# Designing a nanobody against UPF0235 protein A3I40_04020

The target is UPF0235 protein A3I40_04020 from the Parcubacteria group, or possibly one domain of it.

Target sequence: MKISVKVRTGAREEGVEEIDDNSFLVRVKAEPIDDKANKALLRVLARYFQVTPSVIKIIHGRSSKHKLIDVPLDNGQL

The binder is a nanobody with this starting sequence: QVQLVESGGGLVQPGRSLRLSCAASGYTISFGSVAWYRQAPGKQRELVASIRISGSTNYADSVKGRFTISRDNGKNTVYLQMNSLKPEDTAVYYCNVASKVYWGQGTQVTVSS

Predicted structure:
């Protein structure tokens, strides 16, 4: 599935919140230094979706707080 | 390996209460939003209640004021307190995590005279 992600860096607590269908706010403790924030993002999403971080791909927005990401899972729509 | 086990369902009379539990393993329930859904025979599965990381809750209009979602992070367990039960609450109740990705097998709630 492809998801839209807004990344909030420097957060006190890490976690994932669904904003809308396939749209997420992800909090990471890492500072907004590109590789650190992106590595933390993949780790946090991997924990949320219970997959290996290496299977999650940033499709667009690698240097942006707004990203398009592929997660190799299906979710139910209402 | 994510496992969700619902319990606490049963047959009750209208006006009575039930408390549903969802015990999670392989998933930390404080890490994301957790939800209860229900599905009555011949109907689509519907959201009943959700609780966000912040502790903010959301409820279907049909259950507001009667149902309360909560969680115990120490027990890694989510609850649904269902008060003033009505026949229209009859359904299989499902726990959900990871935004509709992982589901329990469900617990039957039947409200009948």
């Amino acid at each position: 599935m492809k998801i839209s992600v807004k990344v909030r860096t420097g957060a006190r607590e890490e976690g994932v919140e669904e904003i809308d269908d396939n749209s997420f706010l992800v909090r990471v403790k890492a500072e907004p230094i590109d590789d650190k924030a992106n590595k933390a993002l993949l780790r946090v999403l991997a924990r949320y979706f219970q997959v290996t971080p290496s299977v999650i791909k940033i499709i667009h927005g690698r240097s942006s707080k707004h990203k398009l990401i592929d997660v190799p899972l299906d979710n139910g729509q209402l | 390996q994510v496992q969700l086990v619902e319990s606490g369902g049963g047959l009750v009379q209208p006006g009575r209460s039930l408390r549903l539990s969802c015990a999670a393993s392989g998933y930390t329930i404080s890490f994301g939003s957790v939800a209860w859904y229900r599905q009555a025979p011949g109907k689509q599965r519907e959201l009943v209640a959700s609780i966000r990381i912040s502790g903010s809750t959301n409820y279907a209009d049909s259950v507001k004021g009667r149902f309360t979602i909560s969680r115990d992070n120490g027990k890694n367990t989510v609850y649904l307190q269902m008060n003033s039960l009505k026949p229209e609450d009859t359904a299989v109740y499902y726990c959900n995590v990871a935004s509709k990705v992982y589901w329990g097998q469900g617990t039957q709630v039947t409200v009948s005279s």

The target site spans a helix (V44, R47, Y48, F49), strands (including G15 to E18 and F24) and loops (D21, N22, Q50, L73 to L78). Numbering is sequential along each chain and follows no antibody scheme.

All structures and binding effects here are computed, so treat them as plausible estimates rather than measurements. Each trial makes replacements in the parent sequence, meaning the best binder so far, and is compared with it.

## Trial 1: F31Y + K100R

Q: In CDR1, F31 rests against target G15, V44, R47 and Y48, with a backbone hydrogen bond to V16. In CDR3, K100 pairs with target D21 and touches N75, G76 and L78. What do tyrosine and arginine do here?

A: The pair is predicted to be tolerated, with no clear gain, and the parent sequence stays. Y31 keeps only the R47 contact, while R100 forms salt bridges with target E18 and D21. Loss and gain may cancel.

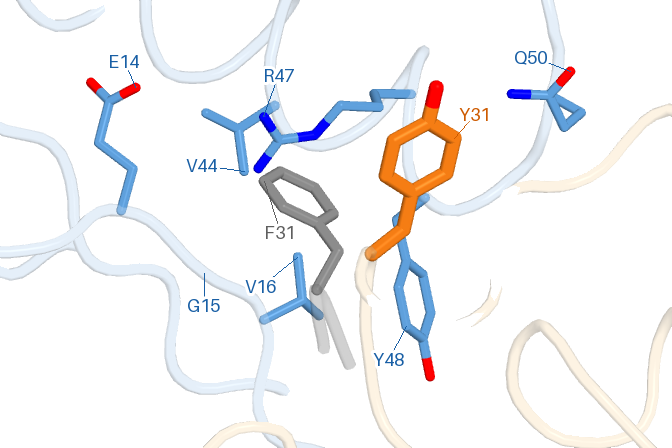
F31Y near target V16, R47 and Y48, with the old side chain gray, the new one orange and target residues blue. Dashes in these pictures mark polar contacts in a single prediction; some don't hold up in repeat predictions, and the text doesn't count them.

## Trial 2: T28S + Y102M

Q: T28 in CDR1 grazes target R47. Y102 in CDR3 lies against target F49 and Q50 and hydrogen-bonds to the F49 backbone. How do serine and methionine compare?

A: They are predicted to be highly damaging. No reliable binding arrangement emerges, perhaps because methionine lacks tyrosine's ring and hydroxyl, although T28S may contribute.

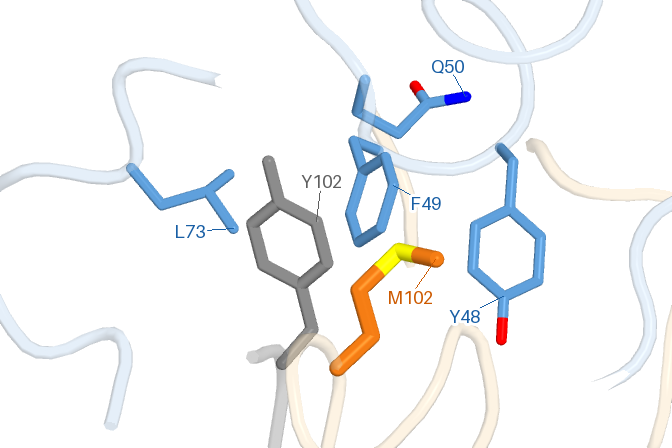
Y102M beside target F49 and Q50.

## Trial 3: R52W + V101Y

Q: R52 in CDR2 contacts target E17, and V101 in CDR3 nestles among target F49, L73 and N75. What if both become aromatic?

A: The predicted effect is negative, and the binder cannot be placed with confidence. Either large ring might crowd the interface.

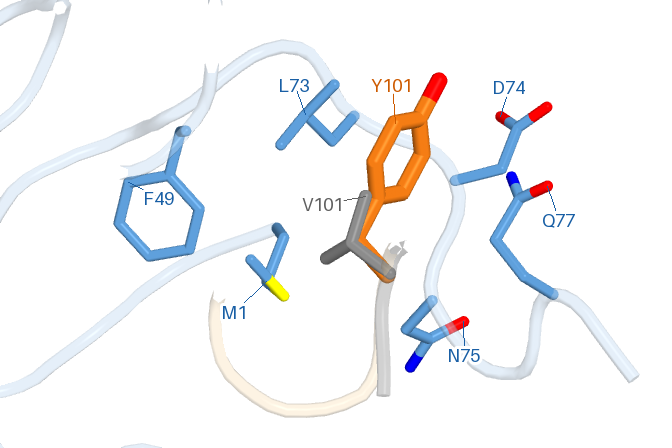
V101Y among target F49, L73 and N75.

## Trial 4: S54L + Y102H

Q: S54 in CDR2 brushes target E17, while Y102 meets target F49 and Q50. What follows from leucine and histidine?

A: Together they are predicted to destabilize the complex greatly, leaving its geometry uncertain. The shorter histidine may miss the target's F49 backbone, but its effect cannot be separated from that of S54L.

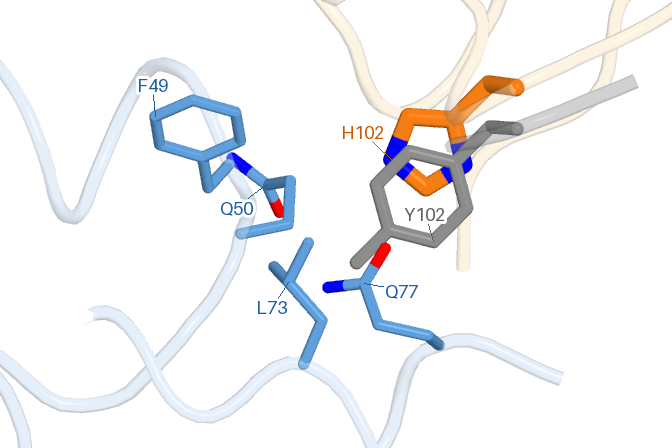
Y102H near target F49, Q50 and L73.

## Trial 5: S99A + K100R

Q: S99 in CDR3 hydrogen-bonds to target E18 and Y48 and touches F24. Its neighbor K100 pairs with target D21 and has a backbone bond to G76. What happens with alanine and arginine?

A: This combination is predicted to be advantageous and is carried forward. A99 keeps the F24 contact, and its backbone bonds to target Y48 and N75. R100 loses the G76 bond but bridges E18 and D21. Arginine may take over E18 as serine releases it, though this trial isolates neither replacement.

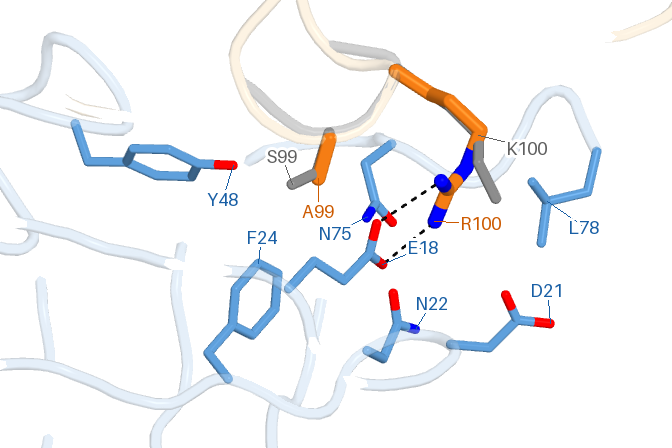
S99A + K100R with target E18, D21, F24 and Y48.

## Trial 6: G26P + I53G

Q: G26 in CDR1 hardly reaches target Q50. I53 in CDR2 leans on target G15 and E17, with a backbone hydrogen bond to E17. How do proline and glycine fare?

A: They are predicted to stabilize the complex, and both join the parent sequence. P26 only skims Q50, G53 only skims E17, and binder R100 loses its bridge to target D21. The contacts do not explain the gain; altered loop shape is one possibility.

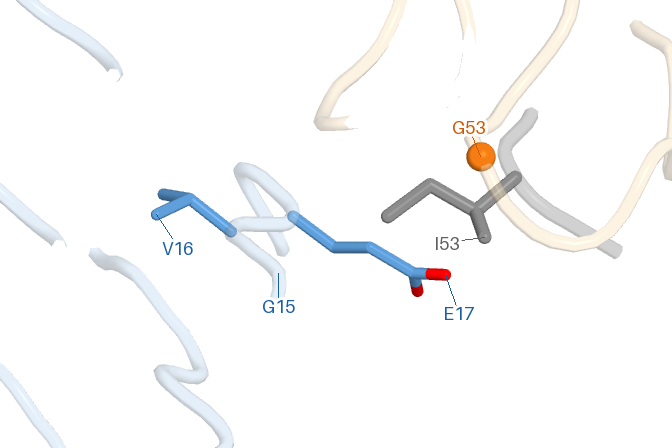
I53G beside target G15, V16 and E17.

## Trial 7: V101N

Q: V101 sits against target F49, L73 and N75. What does a polar side chain of similar size do?

A: Asparagine is predicted to be severely damaging, and no dependable model of the complex results. Its amide probably suits the oily F49 and L73 surface poorly.

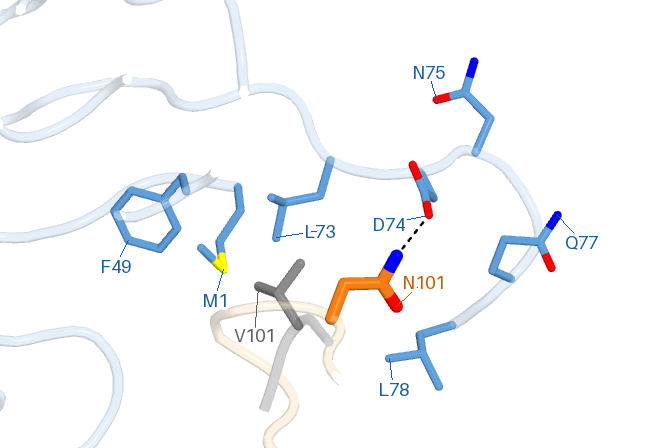
V101N among target F49, L73 and N75.

## Trial 8: Y27L

Q: Y27 in CDR1 rests on target Y48. What if leucine takes its place?

A: The predicted effect is strongly negative. L27 touches target Q50 instead, and binder Y37 and V101 lose target L78 and N75, respectively, although the D21 bridge returns. An aromatic ring against Y48 may help seat the whole binder.

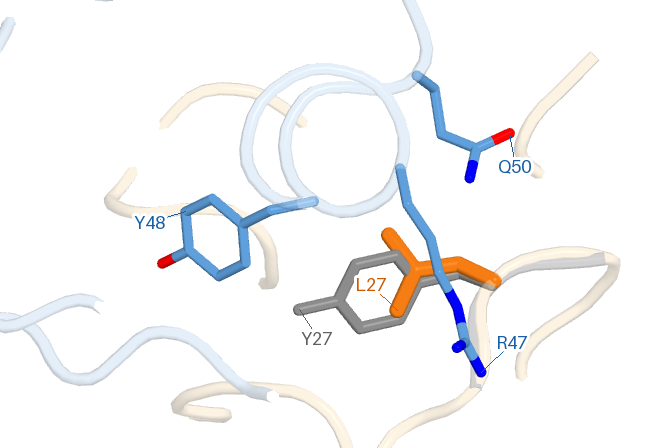
Y27L near target R47, Y48 and Q50.

## Trial 9: R100N

Q: R100 now forms a salt bridge with target E18 and touches N75 and L78. How does asparagine compare?

A: It is predicted to destabilize the complex sharply. N100 retains only the N75 contact, presumably lacking the charge and reach for the others.

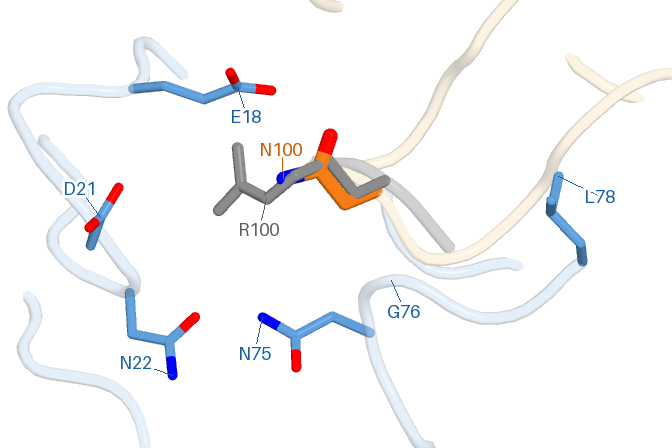
R100N with target E18, N75 and L78.

## Trial 10: R100Y

Q: What happens when the same arginine, in contact with target E18, N75 and L78, becomes tyrosine?

A: The replacement is predicted to be very damaging. The binder's placement is unresolved, plausibly because a rigid, neutral ring cannot replace a flexible cation beside acidic residues.

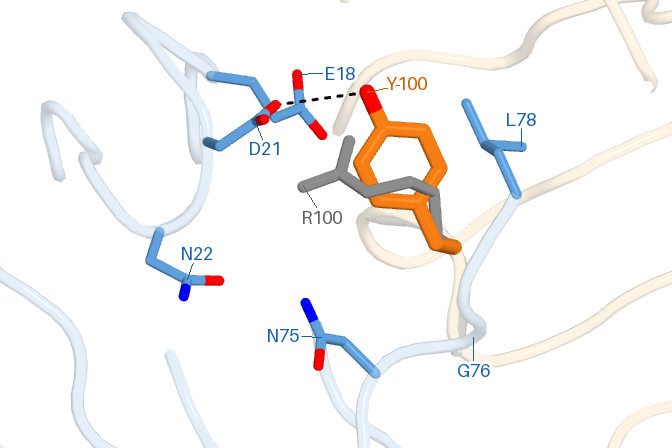
R100Y near target E18, D21 and L78.

## Trial 11: R52N

Q: R52 lies against target E17. What comes of exchanging it for asparagine?

A: A large negative effect is predicted. N52 scarcely meets E17, and binder Y37 and A98 lose target L78 and F49, respectively, despite a restored D21 bridge. Arginine's length and charge may favor this acidic edge.

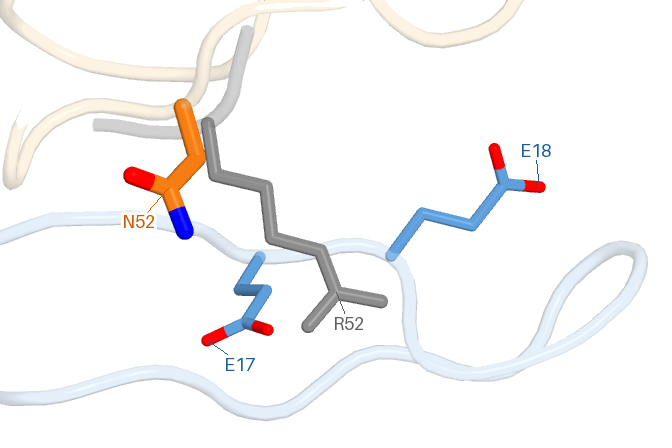
R52N beside target E17 and E18.

## Trial 12: Y27K + A98S

Q: Y27 touches target Y48, and A98 in CDR3 touches both Y48 and F49. What do lysine and serine do?

A: They are predicted to destabilize the complex severely, with no trustworthy arrangement to inspect. Both bring polar groups to an aromatic patch, so either could be responsible.

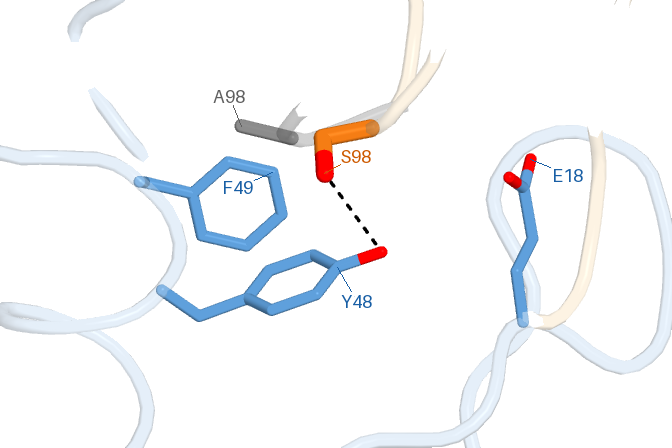
A98S near target E18, Y48 and F49.

## Trial 13: R100K

Q: R100 engages target E18, N75 and L78. What if it reverts to lysine, keeping its charge?

A: The reversion is predicted to be damaging, though less so than asparagine or tyrosine. K100 bridges only target D21, and binder Y37 loses L78. Charge seems to help, with arginine's broader tip perhaps better placed for E18.

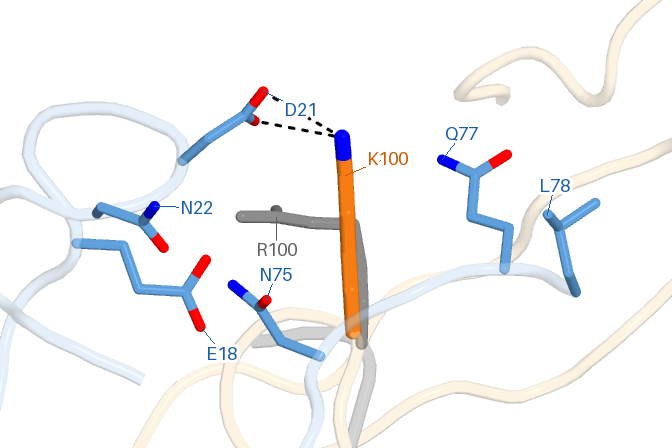
R100K with target E18, D21 and L78.

## Trial 14: G32S

Q: G32 in CDR1 makes glancing contact with target V16 and Y48. What does adding a small side chain do?

A: The predicted effect is strongly negative, and no convincing complex forms. There may be no room for serine, or the loop may need backbone angles that favor glycine.

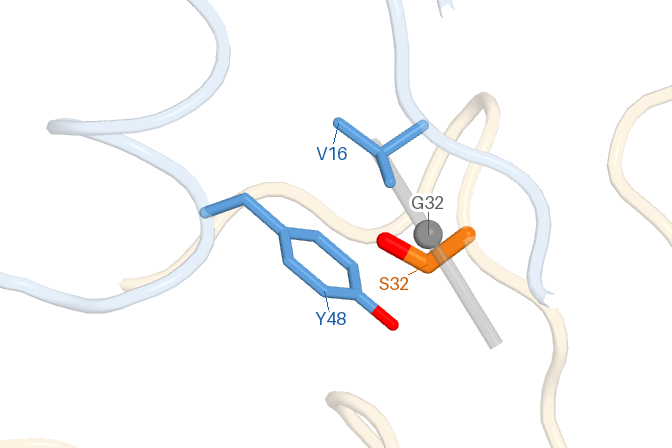
G32S beside target V16 and Y48.

## Trial 15: G32A + A99V

Q: G32 grazes target V16 and Y48, while A99 touches target F24 and bonds through its backbone to Y48 and N75. What if both grow?

A: The pair is predicted to be highly damaging. Its contacts cannot be reliably modelled. Losing glycine might suffice, as in the previous trial, but valine could also crowd F24.

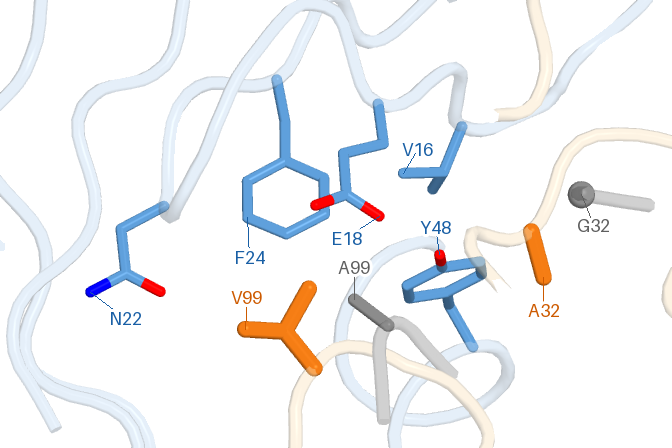
G32A + A99V near target V16, F24 and Y48.

## Trial 16: R52H + A98S

Q: R52 contacts target E17, and A98 sits on target Y48 and F49. How do histidine and serine fare?

A: They are predicted to destabilize the complex. Both keep those contacts and add hydrogen bonds, H52 to E17 and S98 to the Y48 backbone, and the D21 bridge returns. However, binder Y37 and R100 lose target L78. The new bonds may not repay the lost packing and the cost of burying polar groups.

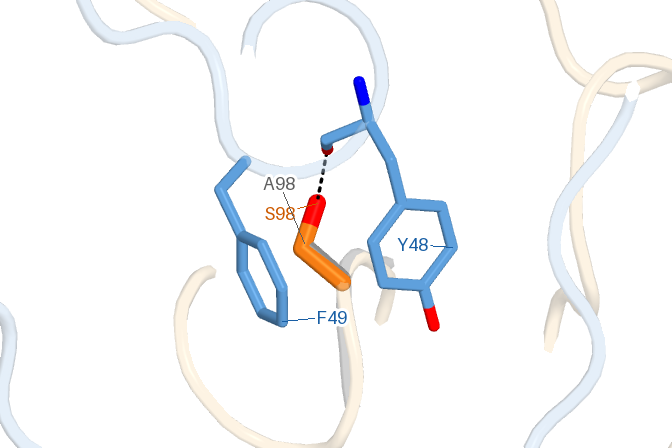
A98S against target Y48 and F49.

## Trial 17: F31I

Q: F31 now touches target E14, G15, V44, R47 and Y48, with its backbone bonded to V16. What does the smaller, branched isoleucine do?

A: It is predicted to be advantageous and enters the parent sequence. I31 keeps the V16 bond and the R47 and Y48 contacts while shedding the rest. The contacts alone do not explain this, but isoleucine may fit with less strain.

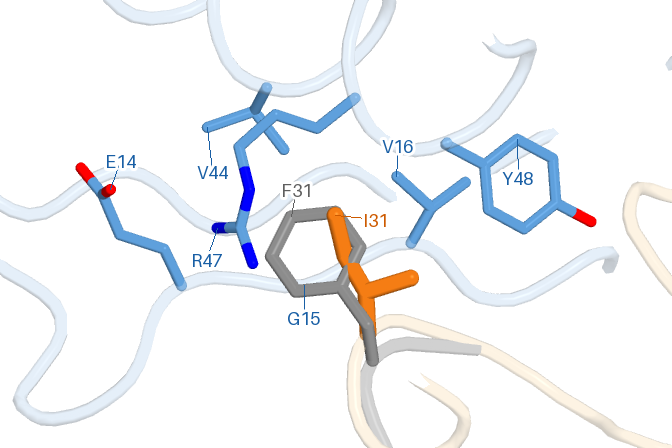
F31I near target V16, V44, R47 and Y48.

## Trial 18: R52L + A98G

Q: R52 now only brushes target E17, while A98 still rests on target Y48 and F49. What follows from leucine and glycine?

A: The predicted effect is negative and large. L52 remains marginal at E17, and G98 hardly reaches either ring. Losing alanine's methyl group, arginine's charge or both could account for it.

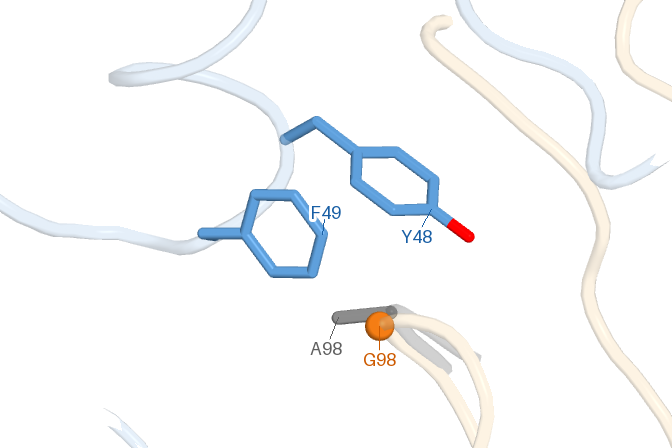
A98G beside target Y48 and F49.

## Trial 19: R100Q

Q: R100 currently bridges target E18 and D21 and touches L78. How does the long but neutral glutamine compare?

A: It is predicted to destabilize the complex greatly. Q100 makes no lasting target contact, and binder Y37, A98 and A99 lose their links to target L78, F49 and N75, respectively. The salt bridges probably help position CDR3 as a whole.

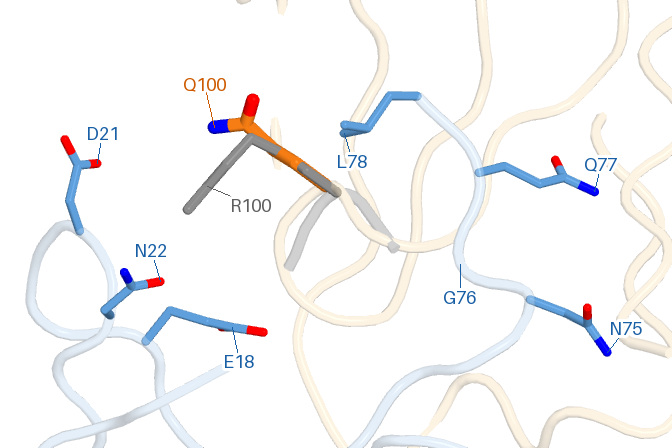
R100Q with target E18, D21 and L78.

## The final design: G26P + F31I + I53G + S99A + K100R

The best design comes from trial 17 and is predicted to form a far more stable complex than the starting nanobody, with a confidently modelled interface.

Final sequence: QVQLVESGGGLVQPGRSLRLSCAASPYTISIGSVAWYRQAPGKQRELVASIRGSGSTNYADSVKGRFTISRDNGKNTVYLQMNSLKPEDTAVYYCNVAARVYWGQGTQVTVSS

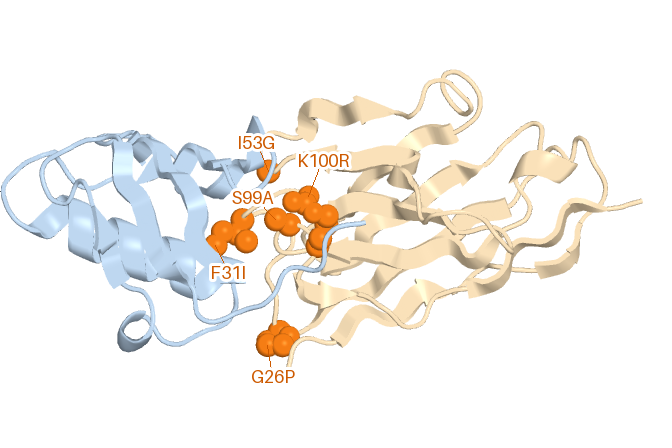
The whole final complex, with the target pale blue, the binder pale orange and side chains that differ from the start as orange spheres.

## What this target wants from a binder

The predictions favor nonpolar and aromatic cover for target Y48 and F49: tyrosines at binder positions 27 and 102, isoleucine at 31, alanine at 98 and valine at 101. Backbone hydrogen bonds from binder I31 and A99 complement this packing, while framework Y37, R45 and W103 meet target L78.

At target E18 and D21, they favor arginine at binder position 100 over lysine, and strongly over the neutral residues tried. They also favor keeping binder R52 and G32, despite their light contacts. Binder P26, G53 and A99 are supported only by paired replacements, as are A98 and Y102.

For predicted binding, avoid a side chain at 32, a polar residue at 101, and loss of the ring at 27 or the positive charge at 52 or 100. Extra hydrogen bonds or contacts do not by themselves make a more stable modelled complex.